The target was a bacterial DUF6484 domain-containing protein, possibly a single domain of it. Its binding site lay mostly on β-strands, with contributions from nearby loops and a helix, and mixed hydrophobic side chains with charged ones.

Target sequence: MGSGLSDGLVIGTFIGRNKSGEPIVSLLDGIESRMVAARAATMLEASDFGTDVVVMFDGGDPDRPIILGRLLNPKPVPVEDVAVTLDGERLELSAEREIVLRCGKASITLTRTGKIILRGTYILSRSSGPNKIKGGSIQLN

The starting design was a 79-residue minibinder that met this site with two helices, a loop and a strand.

Starting sequence: SKDELKAAIKAAKKIIKEIEKGGSPRLYEKLMFLVYFLFFYMSGDDDKITGFKFKVKPLSKKDLKKYDKILDKFEKELN

Here is the predicted structure of the unmutated complex.
């Protein structure tokens, strides 16, 4: 089973750099993959580790790969810049313009300008410790 | 460098998360190579990195937990 991977351009993975500073790529050769020290014709950053790279072989020599570039795969941001972080200890929600939690007539809105708006047909604030309200001013009815 | 090794660990942990959502031969390949690279680099066997090869195989949930523990160990050794 000859491999077409020895001719032309192939796709590899940028793994890291060895202690000499040489980029290391993993390349599929037949049914096996191997790590090979490479030269680069493009700038590579540590943030590129684990990403796909386009590789060519100097003189067709499979032990002399040259990284020609990163294989970019732009991912669309599906819904505005909403971020959700889950690390088992805390849930963080963030967005650039506003966050709205809504259920029927009830909502909590956080805005970029720093407003926090509570709307509902009934609002209960309860705590076993102090329940403090502070602001520059407070308006009631 | 130390920062680059931390970046490689971060990349590997990110790939573990991706495999948990749905694995593929390419994701398994990436994870295994990153872990083996880190192993050789941190063991002082940097000269064994070039030429190392293996057949890609599916990684079970047990394998992923093993690799995650190994990555935690590598991260501790860098600090």
């Amino acid at each position: 089973m000859g491999s077409g991977l020895s001719d032309g351009l192939v796709i590899g993975t940028f793994i890291g750099r060895n202690k000499s500073g040489e980029p290391i790529v993993s390349l599929l050769d037949g049914i096996e993959s191997r790590m090979v020290a490479a030269r680069a014709a493009t700038m590579l950053e540590a943030s590129d580790f684990g990403t796909d790279v386009v590789v060519m072989f100097d003189g067709g020599d499979p032990d002399r790969p040259i990284i020609l570039g990163r294989l970019l795969n732009p991912k669309p941001v599906p819904v505005e810049d909403v971020a959700v972080t889950l690390d088992g200890e805390r849930l963080e929600l963030s967005a650039e313009r506003e966050i709205v939690l809504r259920c029927g007539k009830a909502s909590i809105t956080l805005t970029r300008t720093g407003k926090i708006i509570l709307r509902g047909t009934y609002i209960l604030s309860r705590s076993s410790g102090p329940n403090k309200i502070k602001g520059g001013s407070i308006q009631l009815n | 460098s130390k920062d680059e090794l931390k970046a490689a660990i971060k990349a590997a942990k990110k790939i573990i998360k991706e495999i948990e959502k749905g694995g593929s031969p390419r994701l398994y390949e990436k994870l295994m190579f990153l872990v083996y690279f880190l192993f050789f680099y941190m063991s002082g066997d940097d000269d064994k990195i070039t030429g190392f090869k293996f057949k890609v195989k599916p990684l079970s949930k047990k394998d992923l937990k093993k690799y995650d523990k190994i990555l935690d160990k590598f991260e501790k050794e860098l600090n």

All structures and binding effects described here were computed, and none was measured experimentally. In each step, a script applied one or more swaps to the running best, and the variant was compared with that design. Residues belong to the binder unless marked as the target's.

## Step 1: Phe37Trp, Phe40Leu

Phe37Trp with Phe40Leu made predicted binding far weaker. Phe37, on the second helix, had rested against target Ile15, Gly16 and Arg17, while Phe40 only grazed target Met35. The variant could not be placed reliably on the target. The larger indole may have fitted poorly where the phenyl ring sat, although the swaps were not tested separately.

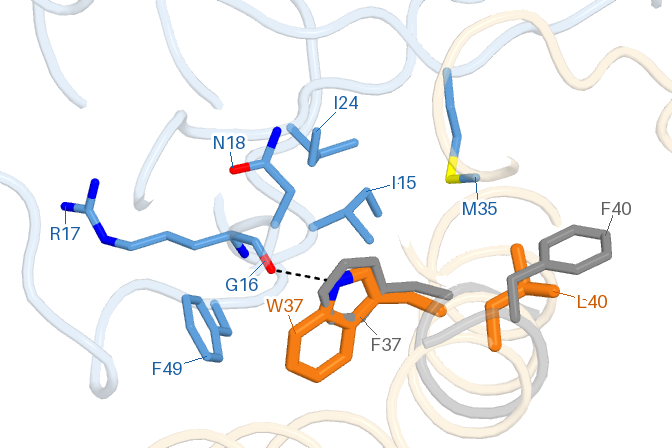
Phe37Trp and Phe40Leu, with old side chains in gray, new ones in orange and target residues, including Ile15, Arg17 and Met35, in blue. Here and below, any dashes link polar atoms that lie close in one sampled model; the discussion ignores those that don't recur across predictions.

## Step 2: Ala11Ile, Asp46Asn

Together, Ala11Ile and Asp46Asn were expected to hurt binding severely. Ala11, on the first helix, had touched target Phe49, and loop residue Asp46 had lain against target Lys19 and hydrogen-bonded to its backbone. No dependable complex emerged. Isoleucine may have crowded the aromatic ring, or the neutral amide may have forfeited an attraction to the lysine.

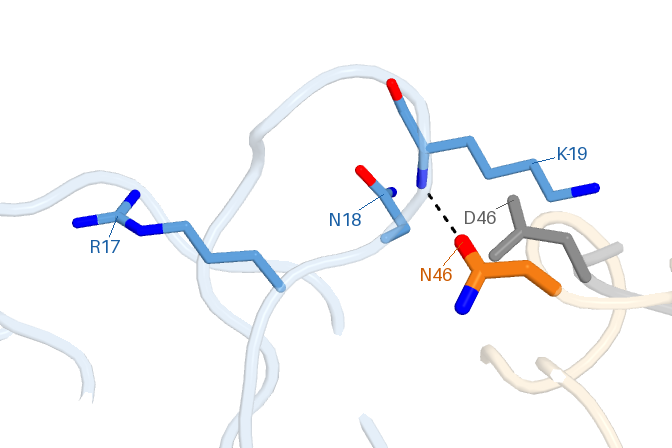
Asp46Asn beside target Arg17, Asn18 and Lys19.

## Step 3: Glu4Lys, Lys30Tyr, Phe37Leu

Predicted binding was much weaker after Glu4Lys, Lys30Tyr and Phe37Leu. Glu4 had formed a salt bridge with target Arg17, and Lys30 had paired with target Asp52 while hydrogen-bonding to the backbone of target Gly50. The swaps reversed one charge, removed the other and took away the ring at position 37. Any of these could have mattered, and the variant's placement was too uncertain to distinguish them.

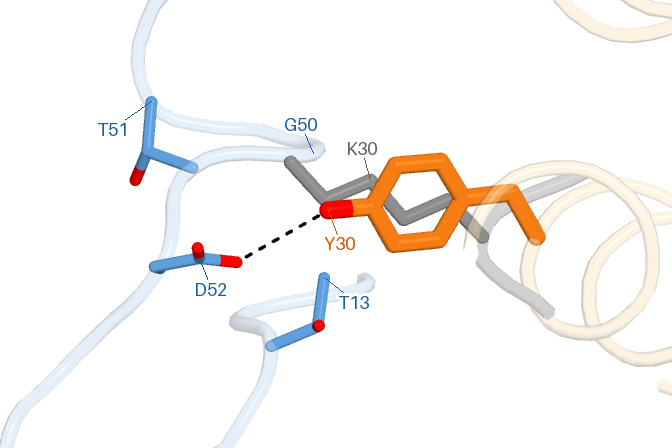
Lys30Tyr near target Thr13, Gly50 and Asp52.

## Step 4: Glu4Asp, Ala8Gln, Lys53Arg

Glu4Asp, Ala8Gln and Lys53Arg gave stronger predicted binding, and this variant became the running best. Gln8 kept alanine's contact with target Phe49 and added a hydrogen bond to the backbone of target Ile15. The shorter Asp4 lost the salt bridge to target Arg17. On the strand, Arg53 preserved the pairing with target Glu32, though close to the like charge of target Arg34, and elsewhere Phe37 gained contact with target Ile24. The new hydrogen bond was a plausible contributor, but no swap was isolated.

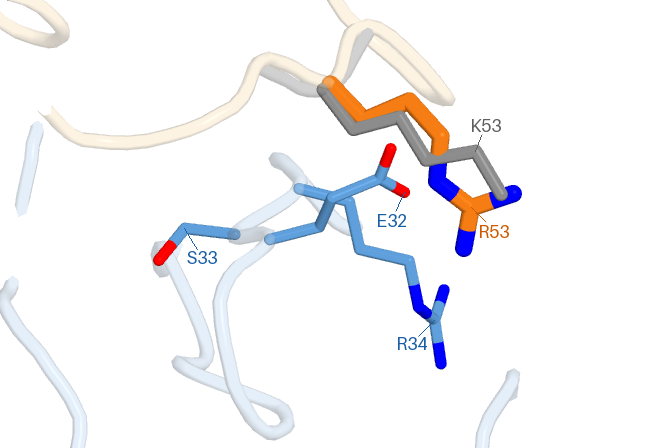
Lys53Arg with target Glu32, Ser33 and Arg34.

## Step 5: Gln8His, Leu34Asn, Phe37His

The combination of Gln8His, Leu34Asn and Phe37His was expected to hurt greatly. All three original residues had engaged target Ile15, Gln8 through a hydrogen bond and the others through hydrophobic packing, with Phe37 also reaching target Ile24 and Met35. The variant had no convincing bound arrangement. Polar side chains are costly to bury without partners and probably suited this patch poorly.

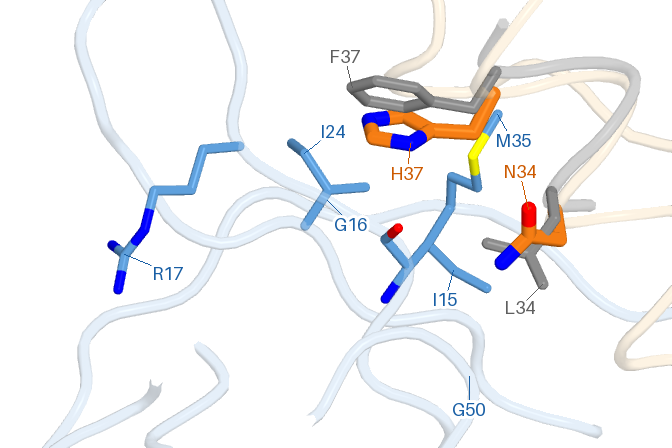
Phe37His and Leu34Asn, overlaid on the earlier design's pose, near target Ile15, Ile24 and Met35.

## Step 6: Glu29Thr, Tyr41Gln, Ile49Leu

With Glu29Thr, Tyr41Gln and Ile49Leu, predicted binding fell sharply. Thr29 scarcely reached target Ser33, against which glutamate had packed, and Gln41 exchanged contact with target Lys19 for a hydrogen bond to the backbone of target Arg17. Ile49 had covered target Ile24 and Met35, whereas Leu49 lay against target Asn18. Gly51 also lost its backbone hydrogen bond with target Met35, suggesting that a shifted loop had loosened the strand pairing.

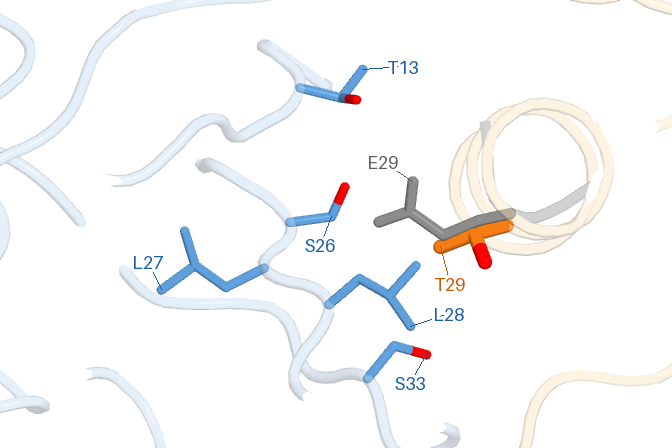
Glu29Thr near target Ser26, Leu28 and Ser33.

## Step 7: Tyr41Phe, Phe52Tyr, Lys55Met

Tyr41Phe, Phe52Tyr and Lys55Met weakened predicted binding. Phe41 still touched target Lys19 and added target Asn18, while Met55 stayed against target Ile31. Tyr52 retained the backbone hydrogen bond with target Met35 but no longer packed against that residue. The added hydroxyl may have been unwelcome beside methionine, though the other swaps could also have contributed.

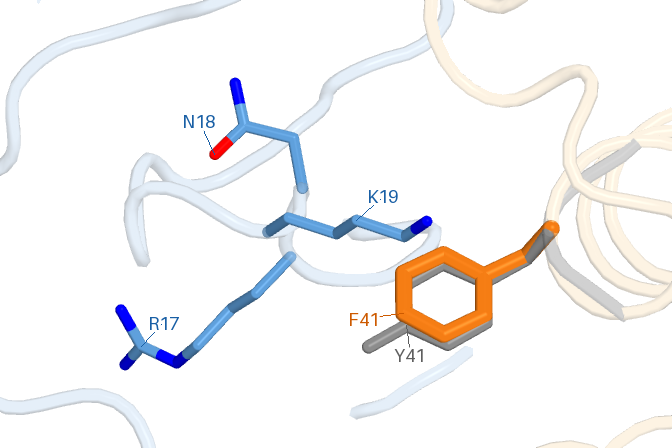
Tyr41Phe alongside target Arg17, Asn18 and Lys19.

## Step 8: Asp4Glu, Glu29Ala, Arg53Lys

Asp4Glu and Arg53Lys, both reversions, were expected to hurt when joined by Glu29Ala. Glu4 recovered its salt bridge with target Arg17, but Lys53 made none with target Glu32, and Ala29 only brushed target Ser33. Arg26 lost hydrogen bonds to target Gly12 and Thr13, and Ile49 left target Ile24. These scattered losses apparently outweighed the restored charge pair.

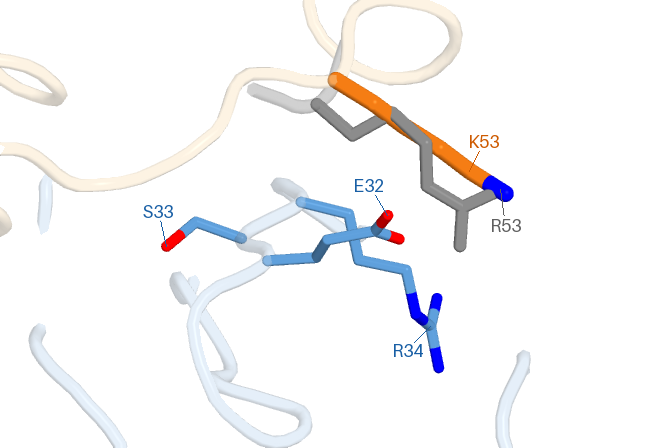
Arg53Lys beside target Glu32, Ser33 and Arg34.

## Step 9: Ala11Gln, Glu29Lys, Phe37Met

Far weaker predicted binding followed Ala11Gln, Glu29Lys and Phe37Met. The swaps enlarged a residue facing target Phe49, reversed a charge beside target Ser33 and replaced the ring lying across target Ile15, Ile24 and Met35. The new contacts could not be modelled with confidence, so crowding and the loss of a flat, rigid packing surface remained only possible explanations.

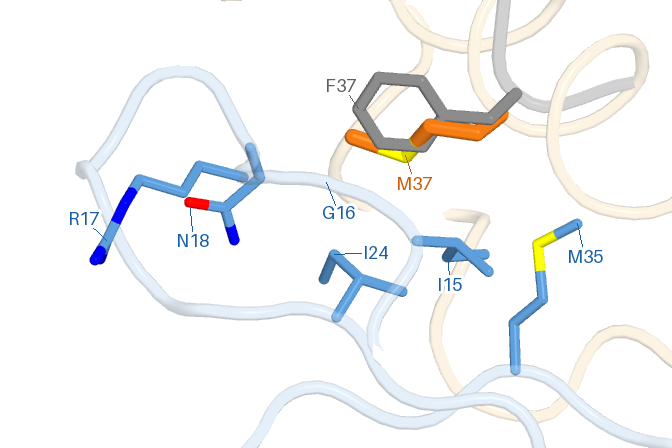
Phe37Met among target Ile15, Arg17, Ile24 and Met35.

## Step 10: Met32Gln, Thr50Ser

Met32Gln and Thr50Ser were expected to help, and both were carried forward. In the loop, Thr50 had only skimmed target Ile24, Met35 and Ala37, whereas Ser50 hydrogen-bonded to the backbone of target Ala37. Without threonine's methyl group, the hydroxyl may have been freer to align. Position 32 made no consistent target contact before or after, although an indirect effect was not excluded.

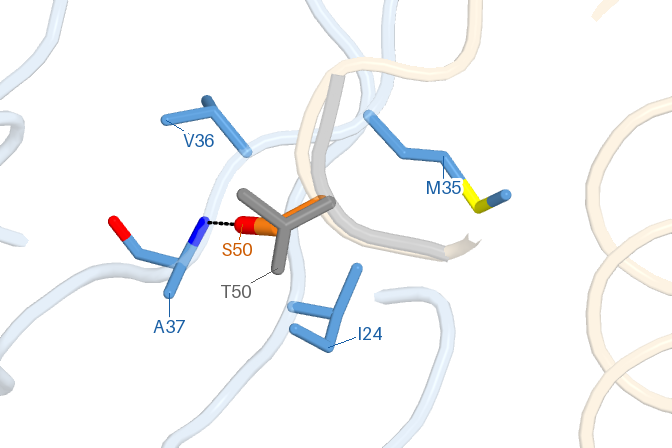
Thr50Ser near target Ile24, Met35, Val36 and Ala37.

## Step 11: Gln8Ile, Glu29Ser, Phe40Glu

Gln8Ile, Glu29Ser and Phe40Glu left predicted binding much weaker. Ile8 touched target Phe49, but its side chain could not hydrogen-bond to target Ile15. Glu29 had bonded to target Ser26 and Ser33 in the running best, and the shorter serine reached only the latter. Glu40 found no stable partner, while Phe37 lost contact with target Ile24 and Met35. Both the polar and the hydrophobic losses probably contributed.

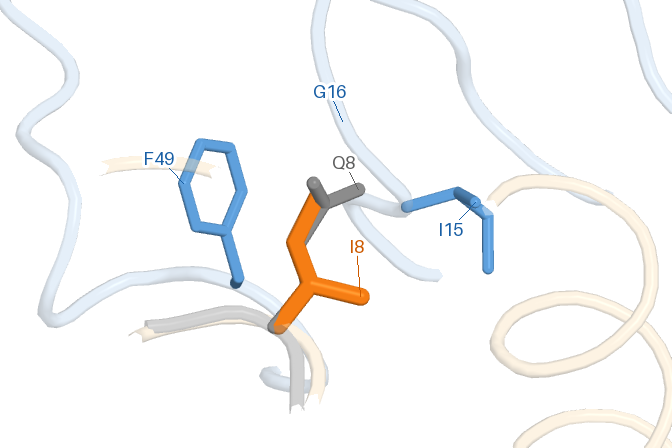
Gln8Ile with target Ile15, Gly16 and Phe49.

## Step 12: Phe54Leu

Phe54Leu left predicted binding essentially unchanged and was not retained. Either residue made the same backbone hydrogen bond with target Ser33. Strand pairing uses main-chain atoms, which likely explained why a different hydrophobic side chain was tolerated.

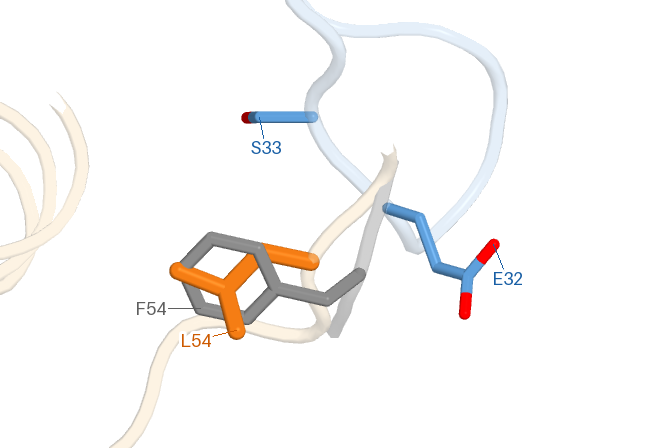
Phe54Leu next to target Glu32 and Ser33.

## Step 13: Asp4Thr, Phe33Met

Asp4Thr with Phe33Met was expected neither to help nor to hurt, so the running best stood. Thr4 remained against target Phe49, and Met33, on the second helix, matched phenylalanine's contacts with target Ile15, Ser26, Ser33, Arg34 and Met35. Val56 gained a backbone hydrogen bond with target Ile31, while Arg53 lost a salt bridge with target Asp29. An aromatic ring seemed unnecessary at position 33.

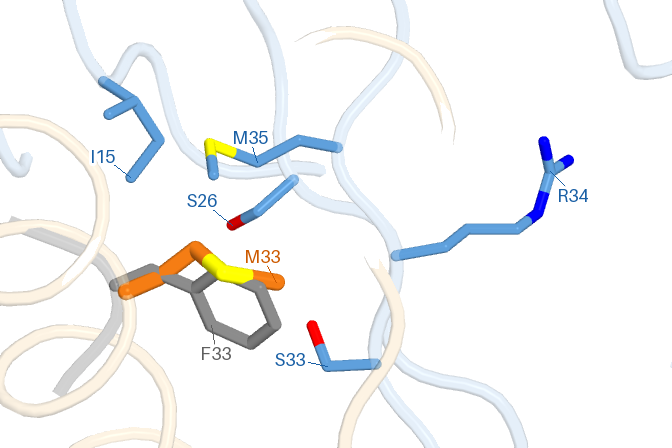
Phe33Met facing target Ile15, Ser26, Ser33, Arg34 and Met35.

## Step 14: Phe33Ala

Phe33Ala alone strengthened predicted binding and entered the running best. Of phenylalanine's broad contacts, alanine kept only target Ile15. Elsewhere, Glu29 gained contact with target Leu28, Asp46 bonded to the backbone of target Lys19, and Arg53 packed against target Glu32, although Phe37 lost target Met35 and Arg53 lost target Asp29. A small residue may have let the surrounding interface settle in a way that neither phenylalanine nor methionine allowed.

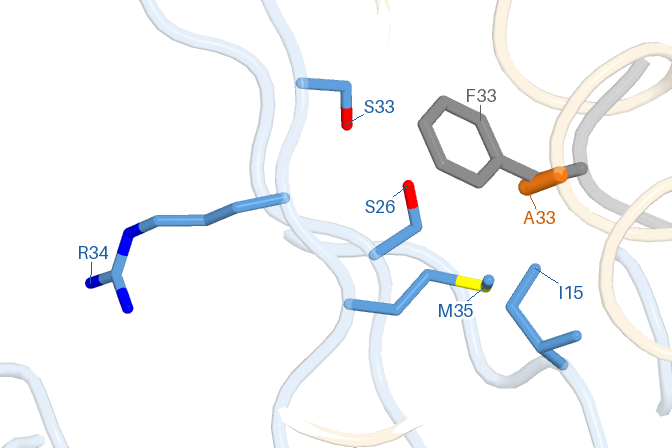
Phe33Ala facing target Ile15, Ser26, Ser33, Arg34 and Met35.

## Step 15: Ala7Glu, Phe40Leu

Predicted binding held steady with Ala7Glu and Phe40Leu, and neither was kept. Glu7 preserved alanine's contacts with target Ala46 and Phe49, and Leu40 made only glancing contact with target Met35. Asp46 traded its salt bridge with target Lys19 for packing against target Asn18. Tolerance of Leu40 here pointed to Phe37Trp as the likelier cause of the loss in step 1, although the surrounding sequence differed.

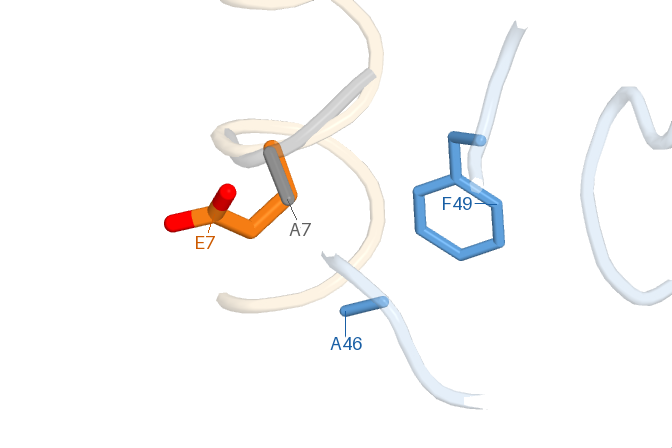
Ala7Glu beside target Ala46 and Phe49.

## Step 16: Pro25Ile

Pro25Ile made little difference to predicted binding and was not adopted. Near the start of the second helix, proline had hardly reached target Leu28, whereas isoleucine lay against target Leu28 and Ile31. Val56, however, lost its own contact with target Leu28, so one hydrophobic contact may simply have replaced another.

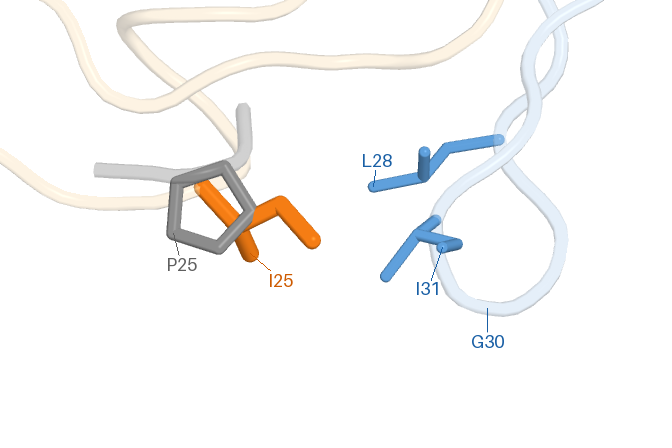
Pro25Ile near target Leu28, Gly30 and Ile31.

## Step 17: Asp3Lys, Ala7Glu, Pro25Ile

Combining Asp3Lys, Ala7Glu and Pro25Ile had no clear effect on predicted binding, and the running best was unchanged. Position 3 made no lasting target contact with either charge. Glu7 again kept alanine's contacts, and Ile25 again met target Leu28 and Ile31 as Val56 left the leucine, consistent with the previous two steps.

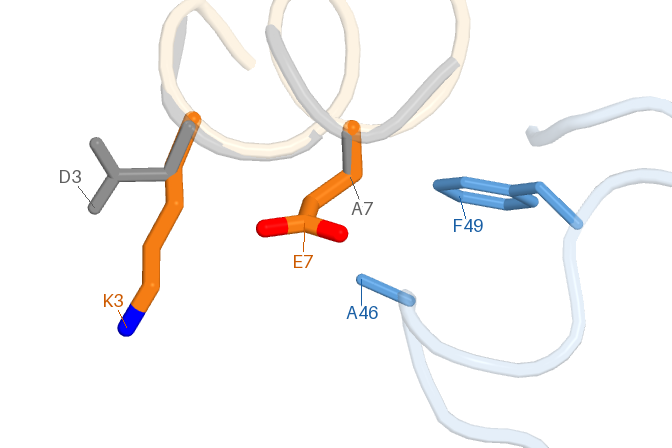
Ala7Glu and Asp3Lys, shown with target Ala46 and Phe49.

## Step 18: Ser24Thr

Ser24Thr was expected to be about neutral and was not carried forward. Neither side chain at this loop position engaged the target consistently. Nearby Arg26 gained contact with target Leu28, without evident benefit.

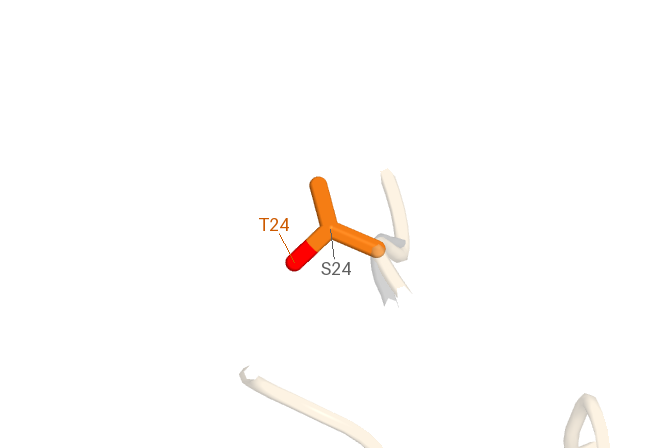
Ser24Thr, with no target residue close enough to be drawn.

## The final design

The best design overall came from step 14 and carried Glu4Asp, Ala8Gln, Met32Gln, Phe33Ala, Thr50Ser and Lys53Arg. Its predicted binding was far stronger than that of the starting design, and its interface was modelled with confidence.

Final sequence: SKDDLKAQIKAAKKIIKEIEKGGSPRLYEKLQALVYFLFFYMSGDDDKISGFRFKVKPLSKKDLKKYDKILDKFEKELN

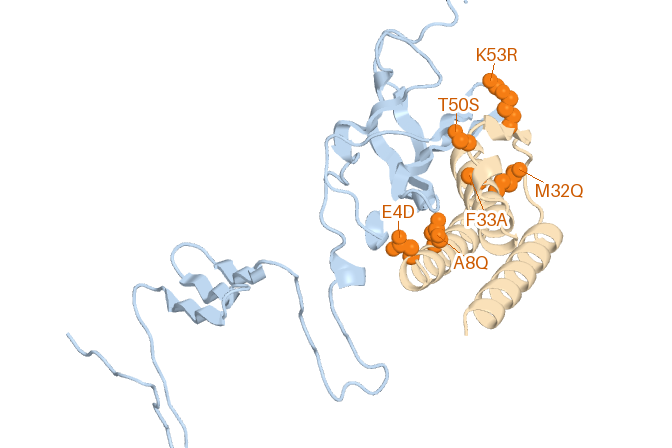
The final complex, with the target in pale blue, the binder in pale orange and side chains that differ from the start as orange spheres.

## What the predictions favored

The predictions favored a hydrophobic centre, with Leu34, Phe37, Ile49 and Phe52 covering target Ile15, Ile24 and Met35, beside a strand paired through its backbone with target Ser33 and Met35. At position 33, alanine was preferred to a bulky residue, the only gain traced to a single swap.

Around this centre, the favored design placed positive Arg26 and Lys30 against target Asp52, negative Asp46 against target Lys19, and the long carboxylate of Glu29 within reach of target Ser26 and Ser33. Gln8 and Ser50 supplied hydrogen bonds to the target backbone, and the first helix, with a small Ala11, rested against target Phe49.

The changes to avoid were replacing Phe37 or Glu29, enlarging Ala11, removing the amide of Gln8 and disturbing Ile49 or Phe52. Each accompanied weaker predicted binding whenever tried, though always alongside other swaps. Positions 3, 7, 24, 25 and 54 tolerated the alternatives tested but offered no predicted gain.